Researcher: This site on aminopeptidase N mixes nonpolar side chains with arginines and glutamates, so a binder must suit oily and charged surfaces lying side by side.

The target sequence is: MAERKDKRKVIGEPMTDEQIKLFLDLPPEEGENADFHVLIRAYRALRVEDFERFLAFFIEQDGDLRARDDKGRTLIEVMRGHGKNDDYIAVLEQAGG

The starting minibinder, 86 residues long, is: SMREMVERAIELAEKNEDEFVKRLMEGEFLRKLADEVYQELRNRFSPSVIAFFTEAYYKARRENVSEETKREVARIFKELLKEFLQ

Computed backbone of the complex, before any changes:
């Protein structure tokens, strides 16, 4: 029997294209690969549906899906160290990452 | 623990806002804390809030923005931290 209240899921509207594109311009930290920075920030901040749309924009501007962090890891390699992100891994792999 | 780190960050923000702002803009710890908080909360906040804070925060770290803008960003981050504890 389900409790009818308390911690509702937020069923927010999708991010607009303009909001997603703001992630494409996020400035990297000193010494950080700019494409990796944008990828990791989008992955951590966006719901998976918005992340998939972000990837489409990122690819359209010739972004490097295989950009590496300062430890030589691509985003997919970083994500495999996290849990509960199979859907994110799937959309990144489908995009070519 | 993550919860203890969030509680200490909120305490700093309440006791010494200027120091909290400084650490948020210049330090790695609060940035990494923000990343962990985002990943836990991205389905609980509206996408507009997430996009706004992310853009405002990273621009404030890299561009010449007013101190009032930096304080506004820091106050929004404090609200996100408080929501994490609920």
């Amino acid at each position: 029997m389900a409790e009818r209240k308390d911690k509702r899921k937020v069923i927010g509207e999708p991010m607009t294209d303009e909001q997603i594109k703001l992630f494409l311009d996020l400035p990297p930290e000193e010494g950080e690969n700019a494409d990796f920075h944008v990828l990791i920030r989008a992955y951590r901040a966006l719901r998976v549906e918005d992340f998939e749309r972000f990837l489409a924009f990122f690819i359209e501007q010739d972004g490097d899906l295989r950009a590496r962090d300062d430890k030589g890891r691509t985003l997919i390699e970083v994500m495999r160290g996290h849990g509960k992100n199979d859907d994110y891994i799937a959309v990144l792999e489908q995009a070519g990452g | 623990s993550m919860r203890e780190m969030v509680e200490r960050a909120i305490e700093l923000a309440e006791k010494n806002e200027d120091e909290f702002v400084k650490r948020l803009m210049e330090g790695e710890f609060l940035r990494k804390l923000a990343d962990e908080v985002y990943q836990e909360l991205r389905n609980r906040f509206s996408p507009s809030v997430i996009a706004f804070f992310t853009e405002a925060y990273y621009k404030a770290r890299r561009e010449n923005v007013s101190e009032e803008t930096k304080r506004e960003v820091a106050r929004i981050f404090k609200e996100l931290l408080k929501e994490f504890l609920q």

Modeller: The binder meets the site mainly through its third and fourth helices. All structures and changes in binding here are computed predictions, unconfirmed by measurement.

Researcher: Binder Thr54, in helix 4, rests against target Phe23 and Leu26. True or false: T54E would cost some predicted binding.

Modeller: True, binding is predicted to weaken. The variant cannot be placed reliably, so its contacts are unknown. A charged group probably fits poorly beside these nonpolar residues. The starting design remains the parent sequence, on which edits are made until one improves it.

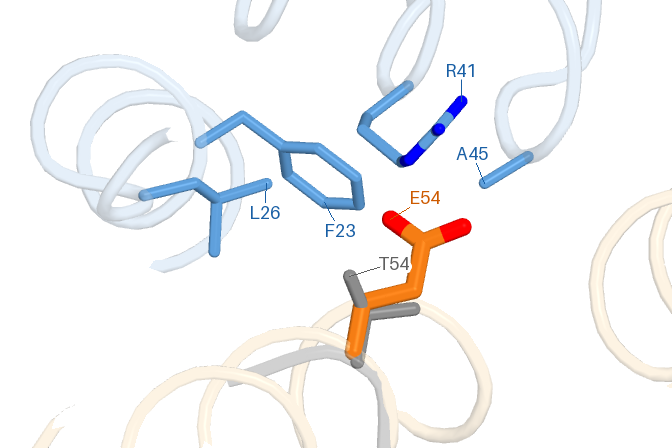
T54E laid onto the earlier pose, with the old side chain gray, the new one orange, and target Phe23, Leu26, Arg41 and Ala45 blue. These views use one predicted model apiece and draw its polar contacts as dashes; a bond that most other predictions lack is treated as absent in the text.

Researcher: Binder Ile50, on the same helix, contacts target Ala45. Would the I50T variant outcompete the parent sequence?

Modeller: No, it is predicted to lose. Its placement is also uncertain, but threonine is smaller and more polar, and plausibly makes a poorer cover for alanine's methyl group.

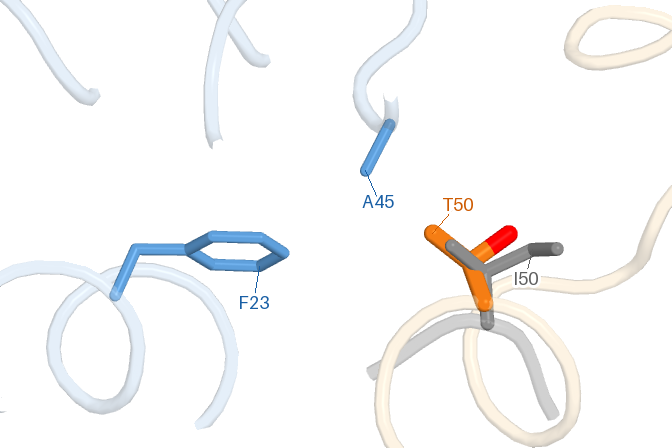
I50T with target Phe23 and Ala45.

Researcher: Binder Tyr38 reaches target Ala45 from helix 3. Would Y38V make the design bind any differently?

Modeller: Yes, far more strongly in the prediction, and Y38V enters the parent sequence. Valine keeps the Ala45 contact while its neighbours resettle. Binder Gln39 now leans on target Tyr43, binder Ala51 trades target Gln19 for Phe23, and binder Thr54 trades target Leu26 for Ala45. Removing the bulky ring may let both helices seat better.

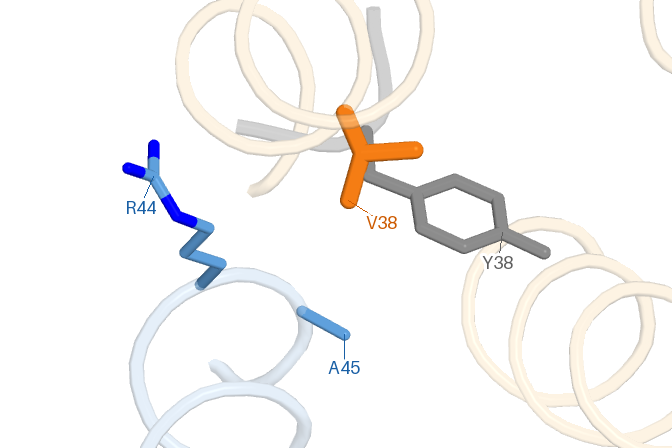
Y38V with target Arg44 and Ala45.

Researcher: Binder Pro47, early in helix 4, lies against target Arg47. Does P47M leave binding intact?

Modeller: No, it severely impairs predicted binding. Methionine touches target Met15 as well as Arg47, but the backbone hydrogen bond between binder Phe45 and target Arg47 disappears. Proline's rigidity may shape the adjoining loop in a way that a flexible side chain cannot.

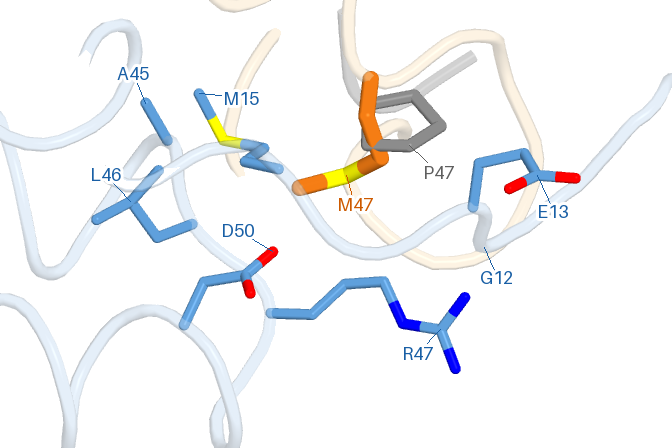
P47M with target residues including Met15, Leu46 and Arg47.

Researcher: Binder Arg42, in helix 3, hydrogen-bonds to target Tyr88 and the Tyr43 backbone. It also has a backbone hydrogen bond with target Arg47 and nestles against Ala45, Leu46 and Tyr88. True or false: R42F would cost some predicted binding.

Modeller: True, and the predicted loss is large. No dependable bound arrangement emerges. Phenylalanine's ring cannot donate hydrogen bonds, so it presumably leaves arginine's polar partners unsatisfied.

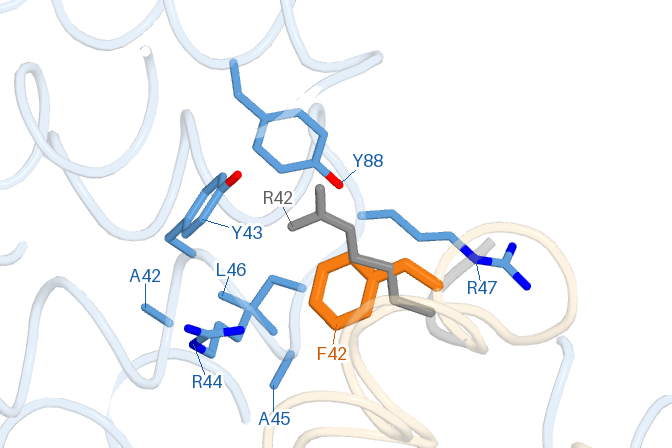
R42F laid onto the earlier pose, with target residues including Tyr43, Ala45, Leu46, Arg47 and Tyr88.

Researcher: Binder Arg31, in helix 3, sits near another positive charge, target Arg41. Would R31E outcompete the parent sequence?

Modeller: No, it is expected to lose by a wide margin. Glutamate does form salt bridges with target Arg41 and Arg44, but the binder shifts. Its Leu30 and Leu33 gain backbone hydrogen bonds to target Arg44, and its Asp35 meets target His82. Meanwhile, the bridges from binder Asp35 to target Arg41 and binder Glu36 to target Arg44 break. The new acid seems to compete with the existing ones, displacing a better arrangement.

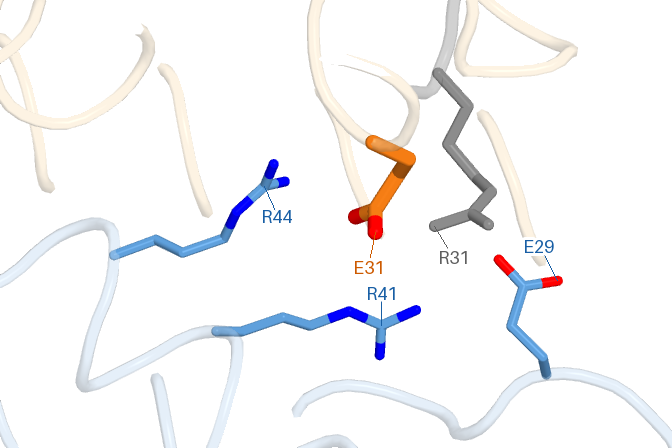
R31E with target Glu29, Arg41 and Arg44.

Researcher: Binder Asp35, in helix 3, forms salt bridges with target Arg41 and Arg44. Would D35E change how the design binds?

Modeller: Yes, it is modelled to bind more weakly. Glutamate touches both arginines but bridges only to Arg41. Packing is also lost between binder Gln39 and target Tyr43, and between binder Thr54 and target Ala45. Since the charge is unchanged, the extra length is the likely cause.

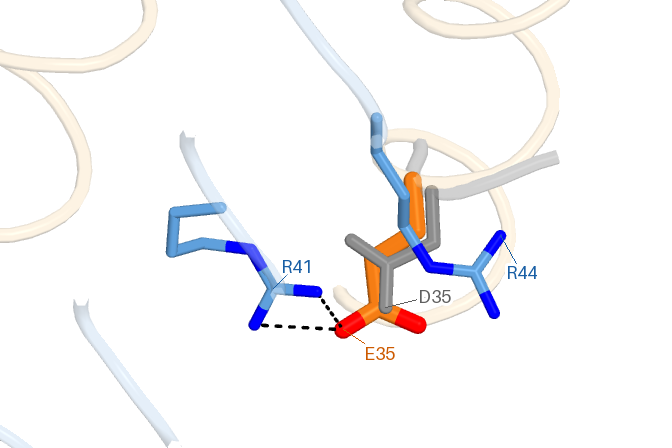
D35E with target Arg41 and Arg44.

Researcher: A turn further along, binder Gln39 hydrogen-bonds to target Tyr43, Arg44 and His82. Does Q39D leave binding intact?

Modeller: No, predicted binding falls sharply. Aspartate forms a salt bridge with target Arg44 in place of those hydrogen bonds, and binder Asp35 loses its own bridge to that arginine. Shorter than glutamine and lacking a donor, aspartate probably cannot sustain the network.

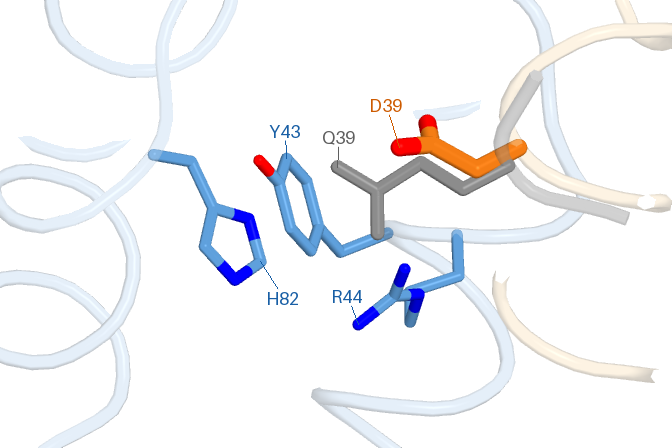
Q39D with target Tyr43, Arg44 and His82.

Researcher: Return to binder Asp35, paired with target Arg41 and Arg44. True or false: D35T would cost some predicted binding.

Modeller: True, the computed binding drops. Threonine hydrogen-bonds to Arg41 and touches Arg44, but cannot form salt bridges. Binder Gln39, Ala51 and Thr54 also lose their packing against target Tyr43, Phe23 and Ala45, respectively. Together with D35E, this suggests that both charge and length matter here.

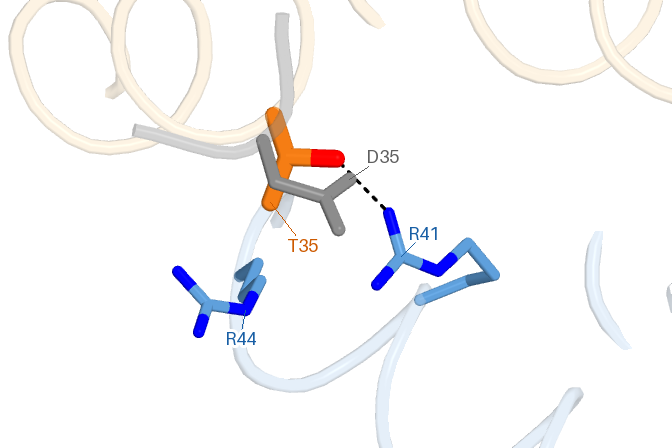
D35T with target Arg41 and Arg44.

Researcher: Binder Ile50 still sits against target Ala45. Would I50L outcompete the parent sequence?

Modeller: Plausibly not; the predictions are evenly matched, so isoleucine stays. Leucine only grazes Ala45. Binder Thr54 swaps target Ala45 for Arg41, and binder Glu55 leaves target Leu22. Set beside I50T, this suggests that nonpolar bulk matters more than exact shape.

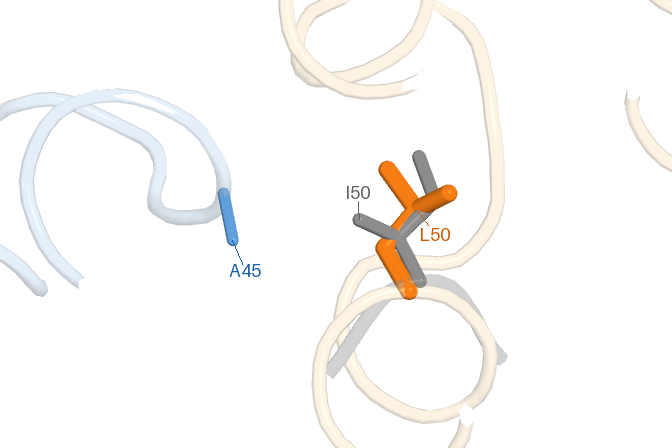
I50L with target Ala45.

Researcher: Binder Gln39 has its hydrogen bonds to target Tyr43, Arg44 and His82. Would Q39R make the design bind any differently?

Modeller: Yes, far more weakly, by prediction. Arginine keeps a hydrogen bond to target Tyr43 and reaches the Gly83 backbone, but gives up Arg44 and His82. Binder Ala51 also parts from target Phe23. With either charge faring badly, glutamine's neutral, medium-length amide appears well matched to this spot.

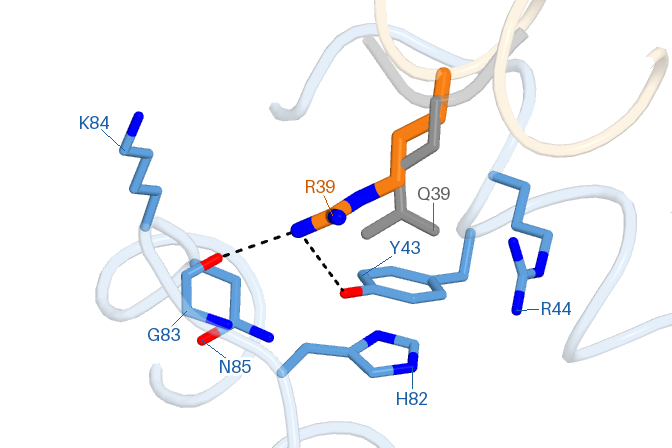
Q39R with target residues including Tyr43, Arg44, His82 and Gly83.

Researcher: Binder Arg62, in helix 4, lies along the target loop from Pro27 to Glu30 and hydrogen-bonds to the backbone of its Pro28. Does R62A leave binding intact?

Modeller: Yes, predicted binding is essentially untouched, and the parent sequence stays as it is. Alanine reaches only target Pro27, and binder Glu55 loses touch with target Leu22. The arginine's contacts apparently add little overall, perhaps because water serves this loop about as well.

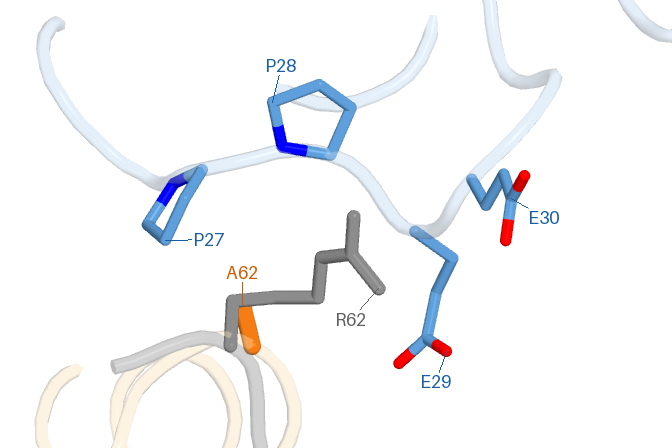
R62A with target Pro27, Pro28, Glu29 and Glu30.

Researcher: Binder Arg42 engages target Tyr43, Ala45, Leu46, Arg47 and Tyr88. True or false: R42D would cost some predicted binding.

Modeller: True, the modelled loss is severe. The binder adopts a different pose, in which aspartate has no lasting contact with the target. Since neither a ring nor a short acid substitutes, arginine's combination of reach and hydrogen-bond donors probably anchors this region.

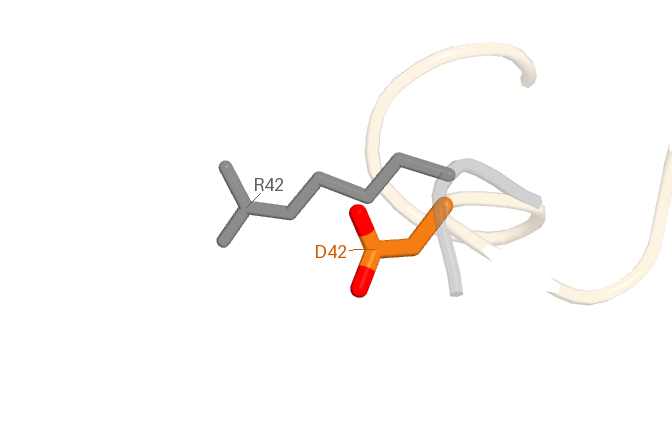
R42D with the old binder laid onto the new pose and no target residue near enough to draw.

Researcher: Binder Gln86, at the end of the chain, just brushes target Arg4. Would Q86T outcompete the parent sequence?

Modeller: Plausibly not; they are predicted to be level, and the edit is not kept. Threonine finds no steady partner, which fits a terminus outside the main interface.

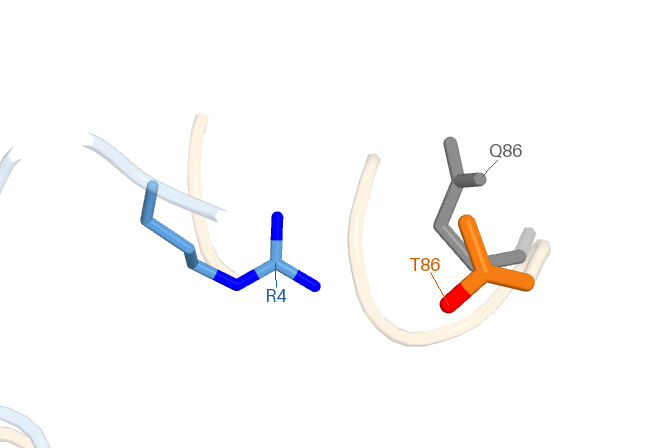
Q86T with target Arg4.

Researcher: Back at binder Arg62, along target Pro27 to Glu30, would R62Y change how the design binds?

Modeller: Yes, it is predicted to bind far more weakly. Tyrosine contacts target Pro27 and hydrogen-bonds to Glu29. That glutamate's salt bridge passes from binder Arg61 to binder Arg31, and binder Lys59 loses target Pro27. Because alanine is tolerated, losing arginine is an unlikely explanation. The rigid ring more plausibly disturbs its neighbours' interactions.

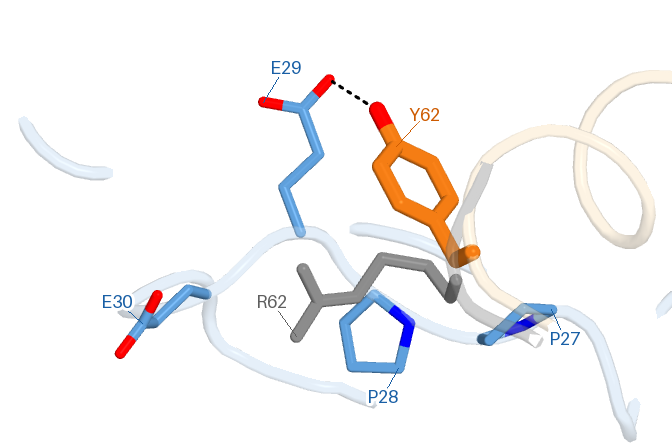
R62Y with target Pro27, Pro28, Glu29 and Glu30.

Researcher: Binder Glu55, in helix 4, rests on target Leu22 and Leu26. Does E55I leave binding intact?

Modeller: Yes, and it improves predicted binding, so E55I joins Y38V in the parent sequence. Isoleucine contacts both leucines and adds target Phe23, although binder Lys59 leaves target Pro27. A hydrocarbon side chain likely covers this oily patch without the cost of stripping water from a charge.

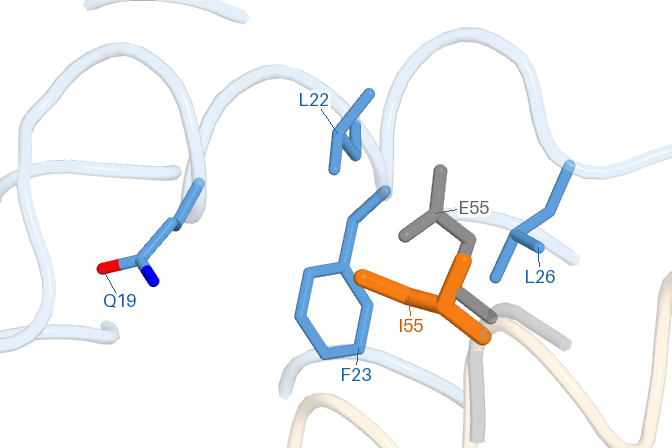
E55I with target Gln19, Leu22, Phe23 and Leu26.

Researcher: Next door, binder Thr54 now touches target Phe23 and Ala45. True or false: T54V would cost some predicted binding.

Modeller: False; predicted binding is about the same, and threonine stays. Valine keeps both contacts and adds target Arg41, while binder Asp35 loses its bridge to target Arg44. The hydroxyl seems dispensable. T54E, though made on the starting design, suggests that being compact and uncharged matters more.

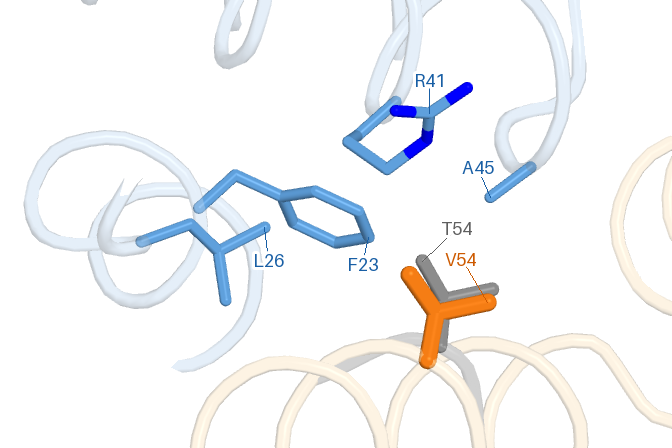
T54V with target Phe23, Leu26, Arg41 and Ala45.

Researcher: Binder Ser48, near the start of helix 4, makes glancing contact with target Glu13. Would S48P outcompete the parent sequence?

Modeller: Plausibly not; they look evenly matched in the prediction, so serine remains. Proline sits more fully against Glu13, with no evident benefit. It is probably tolerated because a helix's first turn does not need the backbone hydrogen that proline lacks.

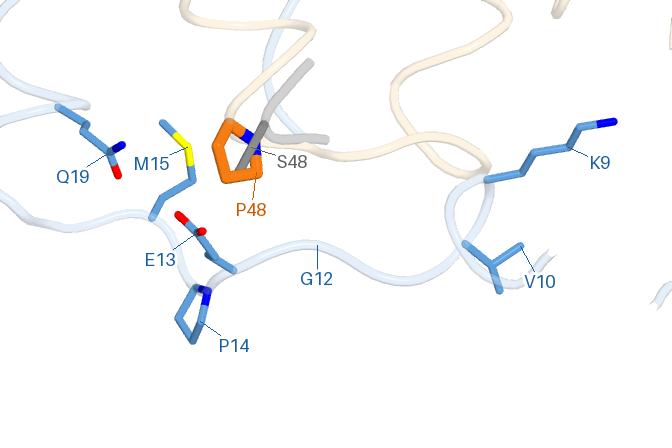
S48P with target residues including Glu13, Met15 and Gln19.

Researcher: Which design ranks best overall?

Modeller: Y38V/E55I, which has a confidently modelled interface and is predicted to bind far better than the starting design.

Its sequence is: SMREMVERAIELAEKNEDEFVKRLMEGEFLRKLADEVVQELRNRFSPSVIAFFTIAYYKARRENVSEETKREVARIFKELLKEFLQ

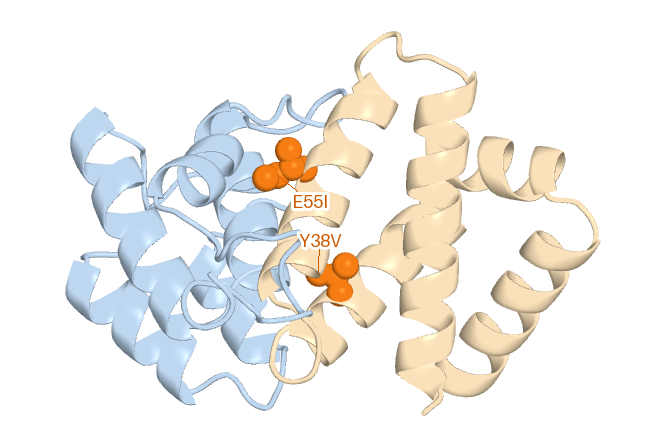
The whole final complex, with the target pale blue, the binder pale orange and the Y38V/E55I side chains as orange spheres.

Researcher: What does this target want from a binder?

Modeller: On binder helix 3, the predictions favor precisely fitted polar side chains: Asp35 pairing with target Arg41 and Arg44, Gln39 hydrogen-bonding to target Tyr43, Arg44 and His82, and Arg42 reaching target Tyr88 and the Tyr43 backbone. Beside these, they favor a compact Val38 and an isoleucine or leucine at binder position 50, both facing target Ala45. Elsewhere on binder helix 4, they favor Pro47, a small uncharged residue at 54, and the nonpolar Ile55 over target Leu22, Phe23 and Leu26. Binder positions 48 and 86 accept the edits tried, and 62 accepts alanine.

The predictions argue against tyrosine at binder positions 38 and 62, glutamate facing the oily patch, and a small polar residue at 50. They also disfavor extra acids at binder positions 31 and 39, where new salt bridges to the target's arginines come at the expense of existing ones.